# A minibinder against a bacterial archease domain

The target is a bacterial archease domain-containing protein, and the sequence used may represent only one domain of it.

Target sequence: MGHEIIDELSRADIAFRVRGRDLEDLFRAGAQALISIMLHDPGDIRPSISIAFECRAPDPELLYFDFLQEFIFYKDSERLLLLPERIDIAGSAEGYRLACAAKGEKIDQGRHLFIVDIKAITMHHLSVVKEKGTWSATVVVDV

Starting binder, 73 residues: MNLQLIADLELPPEEVTEEKMDEVMDALFDEADKRGIDVNVVAQLKEDGSADFYAFDPEGKPKVVPVTVPLEQ

Here is the predicted structure of the unmutated complex.
Amino acid sequence: MGHEIIDELSRADIAFRVRGRDLEDLFRAGAQALISIMLHDPGDIRPSISIAFECRAPDPELLYFDFLQEFIFYKDSERLLLLPERIDIAGSAEGYRLACAAKGEKIDQGRHLFIVDIKAITMHHLSVVKEKGTWSATVVVDV
Amino acid sequence: MNLQLIADLELPPEEVTEEKMDEVMDALFDEADKRGIDVNVVAQLKEDGSADFYAFDPEGKPKVVPVTVPLEQ
């Protein structure tokens, strides 16, 4: 049954990899994984507050970095835990654009039990690739 | 994150490179696919330079994934 992350190990960097059928699925999986890494029970986030944001980047890897960083930003600046509801990504000769509608709630100490707190998304091991019809994204986060 | 144990897969510090970590993560996804189990893969980089690897349900639910991952031939 059990596993646990030892408190001293919670200060180590964490790399995670997710997969998706298209870029929107992939980015959604990344944001969901971010929450799953931080919280004991990620299902406890209620969709009571709505936030919309946009990102622009020259490639999907930097777009992914900027996208994930928004969730960390709102967590730190607004004490707001968010999950994406809608993600629209468009590519052109000028680069990539993303629009996200996210929902969540303020951190509640009694319900939101953090396993680790992610301080930042990093550029280490950052990749977004498509192989055999499946997208995969990897990134290292500081804890 | 409620990680369920994939247990026993770790890399010593001298083996931790981006290439080797990619190989290990790919092997974990391949093994999960063979068993019909959806996972996301997490690697925890420890202060001594070693890395431990875990898997969890992509939807955030705890999941037991029995792991004996063959090293790359």
């Amino acid at each position: 049954m059990g596993h646990e992350i030892i408190d001293e190990l919670s200060r180590a960097d964490i790399a995670f990899r997710v997969r998706g059928r298209d870029l929107e699925d992939l980015f959604r999986a990344g944001a969901q994984a971010l929450i799953s890494i931080m919280l004991h029970d990620p299902g406890d986030i209620r969709p009571s507050i709505s936030i919309a944001f946009e990102c622009r980047a020259p490639d999907p890897e930097l777009l992914y970095f900027d996208f994930l960083q928004e969730f960390i930003f709102y967590k730190d600046s607004e004490r707001l835990l968010l999950l994406p509801e809608r993600i629209d990504i468009a590519g052109s000769a000028e680069g990539y654009r993303l629009a996200c509608a996210a929902k969540g709630e303020k951190i509640d100490q009694g319900r939101h039990l953090f396993i680790v707190d992610i301080k930042a998304i990093t550029m280490h091991h950052l990749s977004v690739v498509k192989e055999k019809g499946t997208w995969s994204a990897t990134v290292v986060v500081d804890v | 994150m409620n990680l369920q144990l994939i247990a026993d897969l770790e890399l010593p510090p001298e083996e931790v490179t981006e290439e080797k970590m990619d190989e290990v993560m790919d092997a974990l996804f391949d093994e999960a696919d063979k068993r019909g189990i959806d996972v996301n893969v997490v690697a925890q980089l420890k202060e001594d330079g070693s890395a431990d690897f875990y898997a969890f349900d992509p939807e955030g639910k705890p999941k037991v994934v029995p792991v004996t991952v063959p090293l790359e031939q």

The site centers on a target strand running from Asp13 to Arg19, with a helix and several loops nearby. The binder approaches it with its first helix and second strand. Every structure and effect described here is computed, and none rests on measurement. Each variant is compared with the template, the best design up to that point.

## The amino terminus and the paired strands

With glutamate in place of the binder's Gln4, predicted affinity is maintained relative to the template. Neither side chain makes steady contact with the target from this loop, so the added charge has no evident partner.

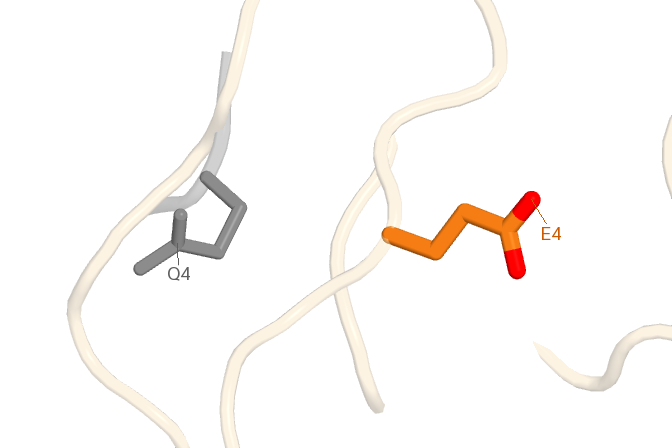
Glutamate in place of Gln4 is overlaid on the old binder, with the old side chain gray, the new one orange and no target residue near enough to appear in the blue used for the target. Only one of the repeated predictions is pictured each time, with dashes for its possible hydrogen bonds; the text follows the consensus of the predictions, so the two can differ.

Serine in place of Ala43 in the binder is expected to lower affinity. Ala43 sits in the second strand and hydrogen-bonds, backbone to backbone, with target Ala15. The serine variant cannot be placed reliably on the target, perhaps because a hydroxyl is poorly suited to this nonpolar neighbor.

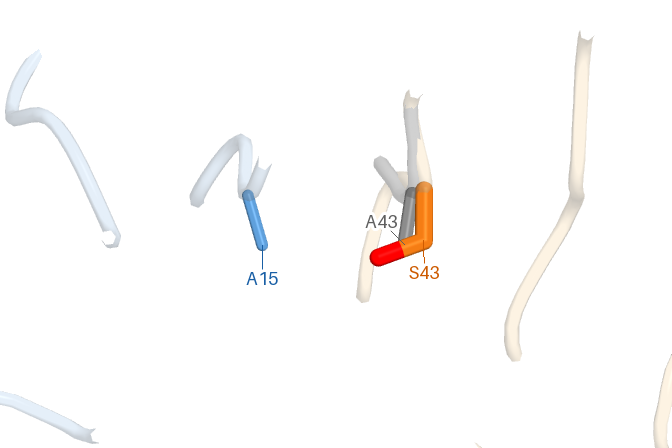
Serine in place of binder Ala43 is shown with target Ala15.

For the variant with phenylalanine in place of Ala43, affinity is estimated to be lower than the template's. Its binding position is also uncertain. Phenylalanine is nonpolar, but its ring may be too large for the space beside target Ala15.

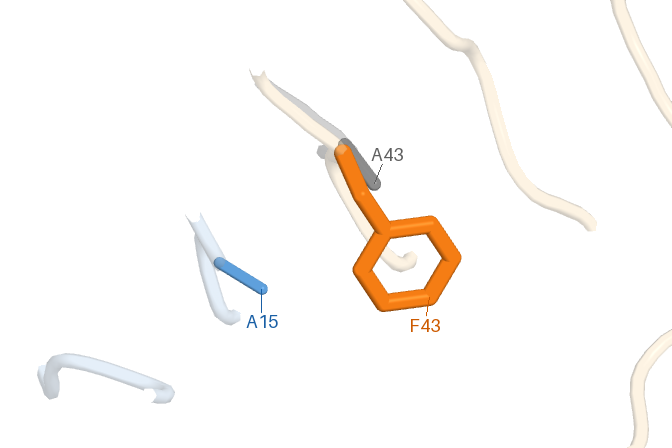
Phenylalanine in place of binder Ala43 is shown with target Ala15.

## The first helix and its neighboring strand

Serine in place of Glu18, introduced into the template's first helix, leaves predicted binding about where it was. Glutamate rests against target His125, whereas serine hydrogen-bonds to it. Elsewhere, binder Phe56 loses contact with target Ser36. The glutamate's charge appears dispensable, and the swap is not kept.

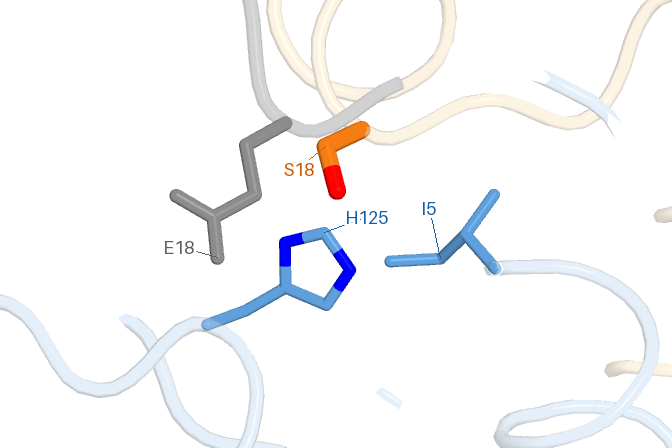
Serine in place of binder Glu18 is shown with target Ile5 and His125.

Where valine stands in place of the binder's Ala43, modelled affinity climbs. The backbone hydrogen bond to target Ala15 persists, the side chain now also touches that residue, and the binder shifts somewhat. Valine favors strands and plausibly supplies nonpolar surface without phenylalanine's bulk. This variant becomes the template.

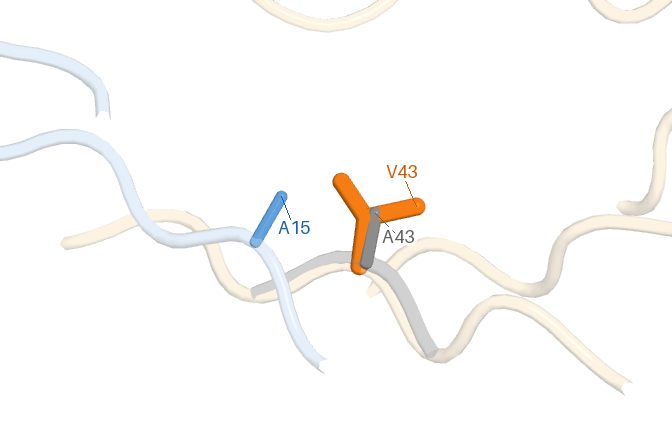
Valine in place of binder Ala43 is shown with target Ala15.

Predicted affinity decreases sharply with isoleucine in place of the binder's Phe29. From the first helix, the phenylalanine ring lies against target Arg17 and Arg19, while the isoleucine variant has no dependable modelled position. A flat aromatic face suits arginine's long chain and planar charged group, which may explain the difference.

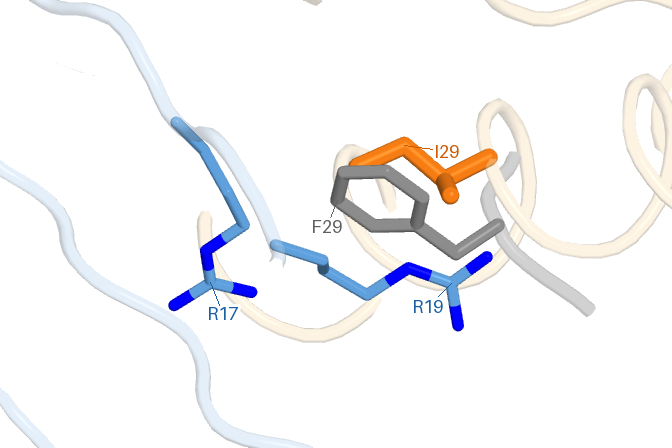
Isoleucine in place of binder Phe29 is shown with target Arg17 and Arg19.

Asparagine in place of Asp22 in the binder is expected to lower affinity greatly. This helix aspartate forms a salt bridge with target Arg17 and a hydrogen bond with target His125. Asparagine only hydrogen-bonds to Arg17. Since the two side chains are similar in shape, the missing negative charge is the likely cause.

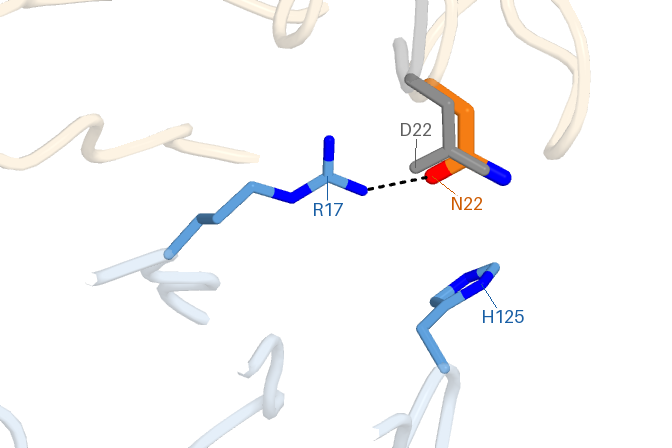
Asparagine in place of binder Asp22 is shown with target Arg17 and His125.

With isoleucine in place of Val41 and proline in place of Val43, the binder's affinity is estimated to be lower than the template's. Both valines make backbone hydrogen bonds, to target Arg17 and Ala15 respectively. These vanish as the binder adopts a different orientation: Ile41 only grazes Arg17, and Pro43 meets target Phe16. Proline lacks the backbone NH used in strand pairing, but the effects of the two swaps cannot be separated.

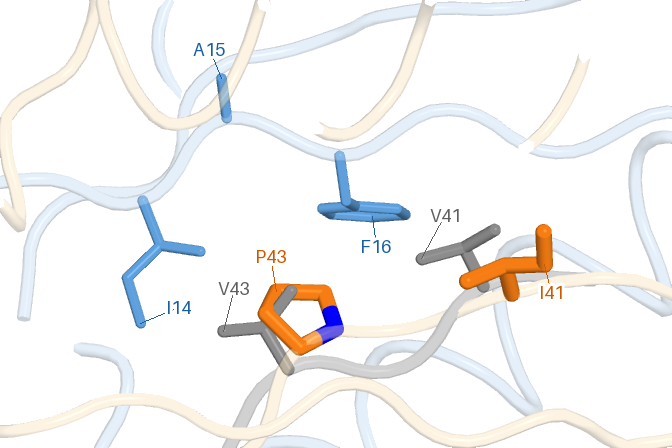
Proline in place of binder Val43 and isoleucine in place of Val41 are overlaid on the old binder, with target Ile14, Ala15 and Phe16.

Arginine in place of Gln44, in the template's second strand, leaves predicted binding essentially unchanged. Glutamine brushes target Leu9, Ala12 and Asp13, and arginine brushes only Ala12 and Asp13. No salt bridge forms despite the nearby aspartate, and the template retains glutamine.

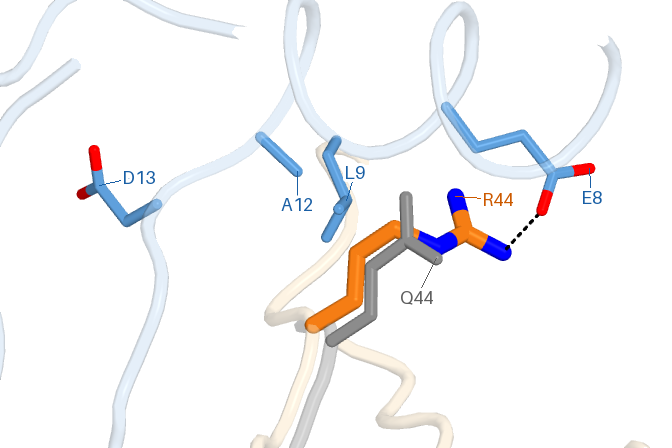
Arginine in place of binder Gln44 is shown with target Glu8, Leu9, Ala12 and Asp13.

Where tyrosine stands in place of the binder's Val43, modelled affinity falls steeply. Valine both pairs with and nestles against target Ala15, whereas the tyrosine variant yields no trustworthy arrangement. Together with the phenylalanine result, this suggests too little room for an aromatic ring.

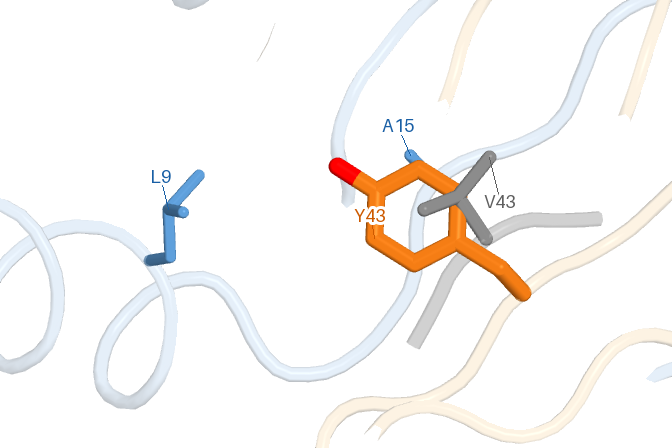
Tyrosine in place of binder Val43 is shown with target Leu9 and Ala15.

Predicted affinity decreases markedly with leucine in place of the binder's Phe29. As with isoleucine, the placement is unresolved, so the contacts with target Arg17 and Arg19 can no longer be established. Hydrophobicity alone seems insufficient here, pointing to the size or aromatic character of the ring.

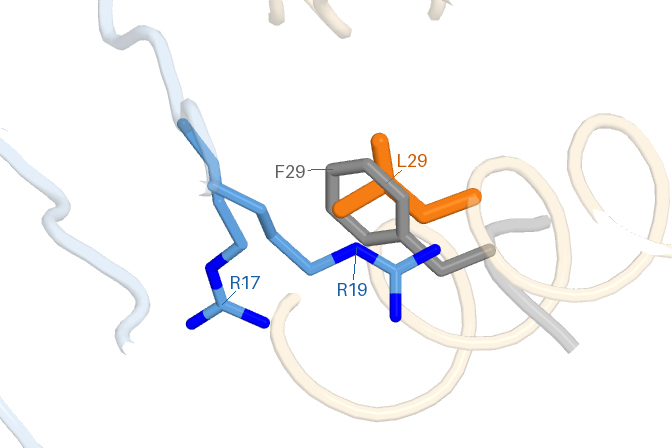
Leucine in place of binder Phe29 is shown with target Arg17 and Arg19.

Serine in place of Met25 in the binder is expected to lower affinity substantially. Methionine reaches from the first helix to lie along target Arg17, and the complex is poorly defined with serine. The short polar side chain probably leaves a gap, and may also weaken the helix.

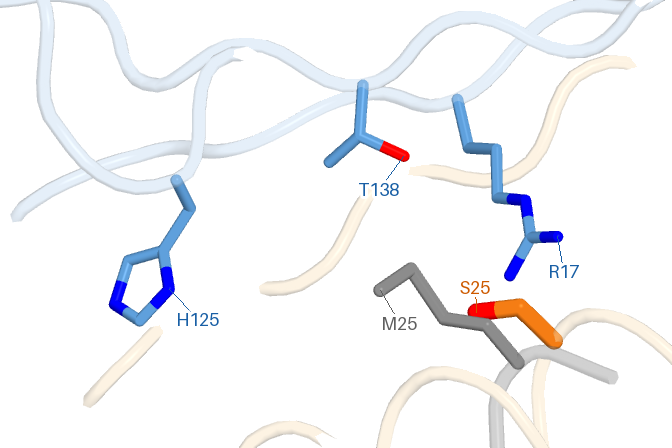
Serine in place of binder Met25 is shown with target Arg17, His125 and Thr138.

The variant with tryptophan in place of Glu18 and arginine in place of Gln44 has an estimated affinity higher than the template's. Where glutamate touched only target His125, tryptophan spreads across target Ala15, His125, Thr138 and Val140. Arg44 settles against target Leu9 and Ala12, which glutamine only skimmed, and the binder shifts. Because arginine alone made little difference, the broad indole ring is the likelier contributor, although the swaps may cooperate. Both enter the template.

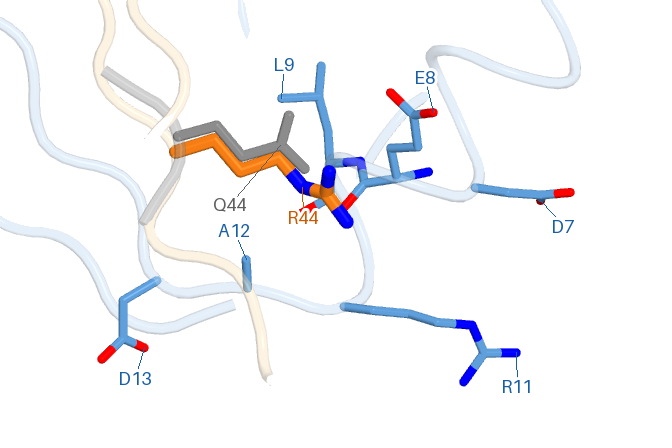
Arginine in place of binder Gln44 is shown with target Asp7, Glu8, Leu9, Arg11, Ala12 and Asp13.

## The chain's start, the helix face and the strand ends

Proline in place of Met1, at the template's amino terminus, leaves predicted binding much as it was. Neither residue holds a steady target contact in this comparison. The binder moves a little and its Trp18 gains a hydrogen bond to target His125, without evident benefit. Methionine stays.

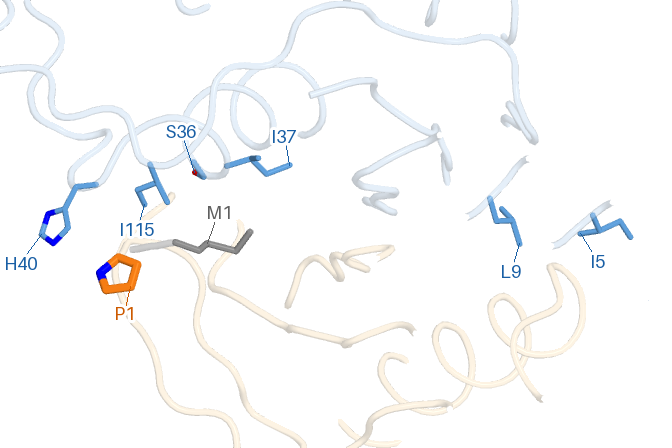
Proline in place of binder Met1 is shown with target Ile5, Leu9, Ser36, Ile37, His40 and Ile115.

Where proline stands in place of the binder's Asp26, modelled affinity drops heavily. Aspartate forms a salt bridge with target Arg17, and the proline variant's position on the target is in doubt. Proline removes the charge and tends to disrupt a helix, so either effect could be responsible.

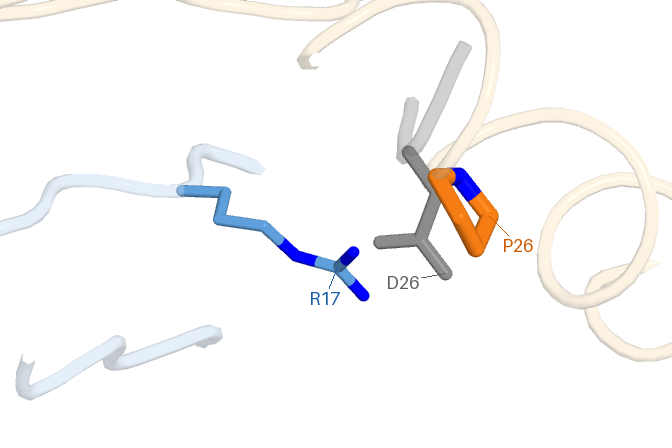
Proline in place of binder Asp26 is shown with target Arg17, with the variant laid onto the earlier design's pose.

Predicted affinity increases with phenylalanine in place of the binder's Asn40. From the second strand, asparagine touches only target Val18. Phenylalanine keeps that contact and extends to Ala33 and Ser36 on the target helix as the binder shifts. The ring plausibly covers this largely nonpolar patch better than a small amide does. This variant becomes the template.

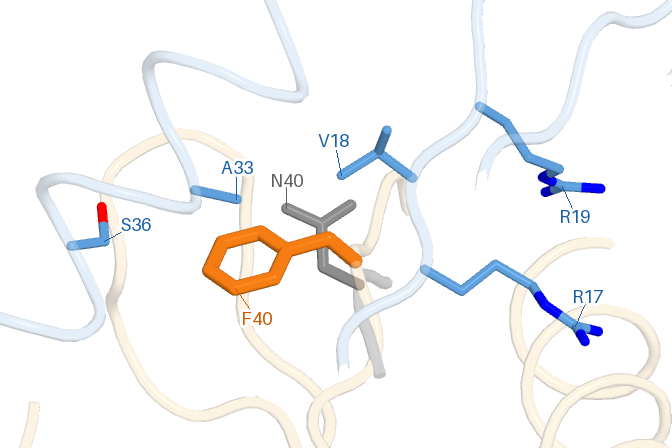
Phenylalanine in place of binder Asn40 is shown with target Arg17, Val18, Arg19, Ala33 and Ser36.

Arginine in place of Leu45 in the binder is expected to lower affinity. Both residues form a backbone hydrogen bond from the second strand to target Asp13, but only leucine also lies against it. Arginine gains no salt bridge, so the lost packing appears to go uncompensated. Leucine is retained.

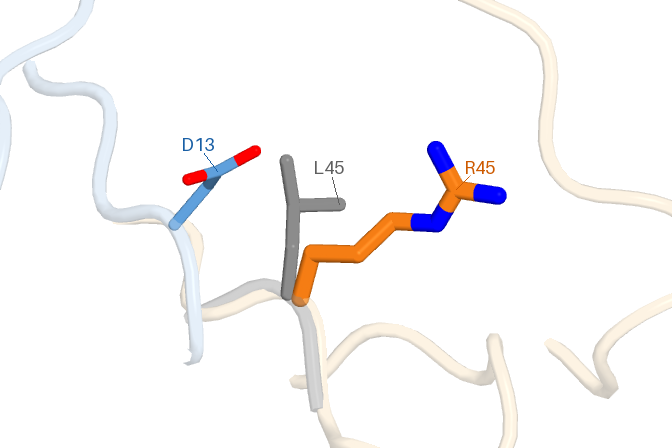
Arginine in place of binder Leu45 is shown with target Asp13.

## The resulting complex

The best design overall carries Trp18, Phe40, Val43 and Arg44. Its predicted binding is far better than that of the starting binder, and its interface is modelled with confidence.

Final sequence: MNLQLIADLELPPEEVTWEKMDEVMDALFDEADKRGIDVFVVVRLKEDGSADFYAFDPEGKPKVVPVTVPLEQ

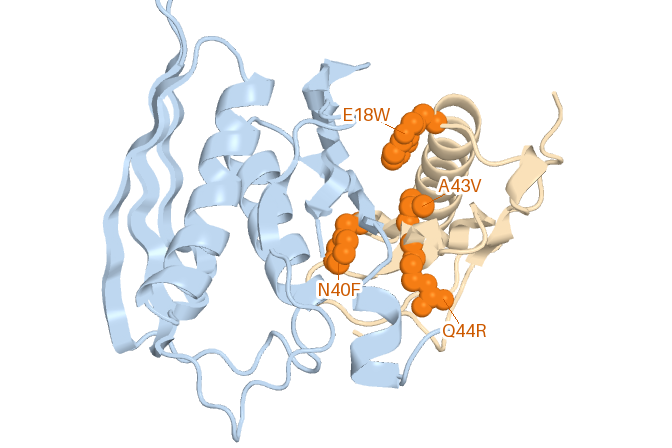
The whole final complex shows the target in pale blue and the binder in pale orange, with side chains that differ from the start as orange spheres.

## What the predictions favor at this site

The predictions favor a binder strand whose positions 41, 43 and 45 pair through the backbone with target Arg17, Ala15 and Asp13. Position 43 suits a compact nonpolar residue, with valine preferred to alanine, while serine and aromatic rings are disfavored. Position 45 does better with leucine than arginine.

On the binder's helix, the models favor surrounding target Arg17 with negative charge at 22 and 26, a long nonpolar chain at 25 and an aromatic ring at 29. That ring also meets target Arg19, which forms a salt bridge with binder Asp33, a position left untested. Swaps to avoid include neutralizing Asp22, shortening Met25 to serine, placing proline at 26 and putting leucine or isoleucine at 29.

Large rings are favored at either side of this core: phenylalanine at binder position 40 against target Val18, Ala33 and Ser36, and tryptophan at binder position 18, modelled together with Arg44, against target Ala15, His125 and Val140. The single swaps at binder positions 1, 4 and 44 have little predicted effect.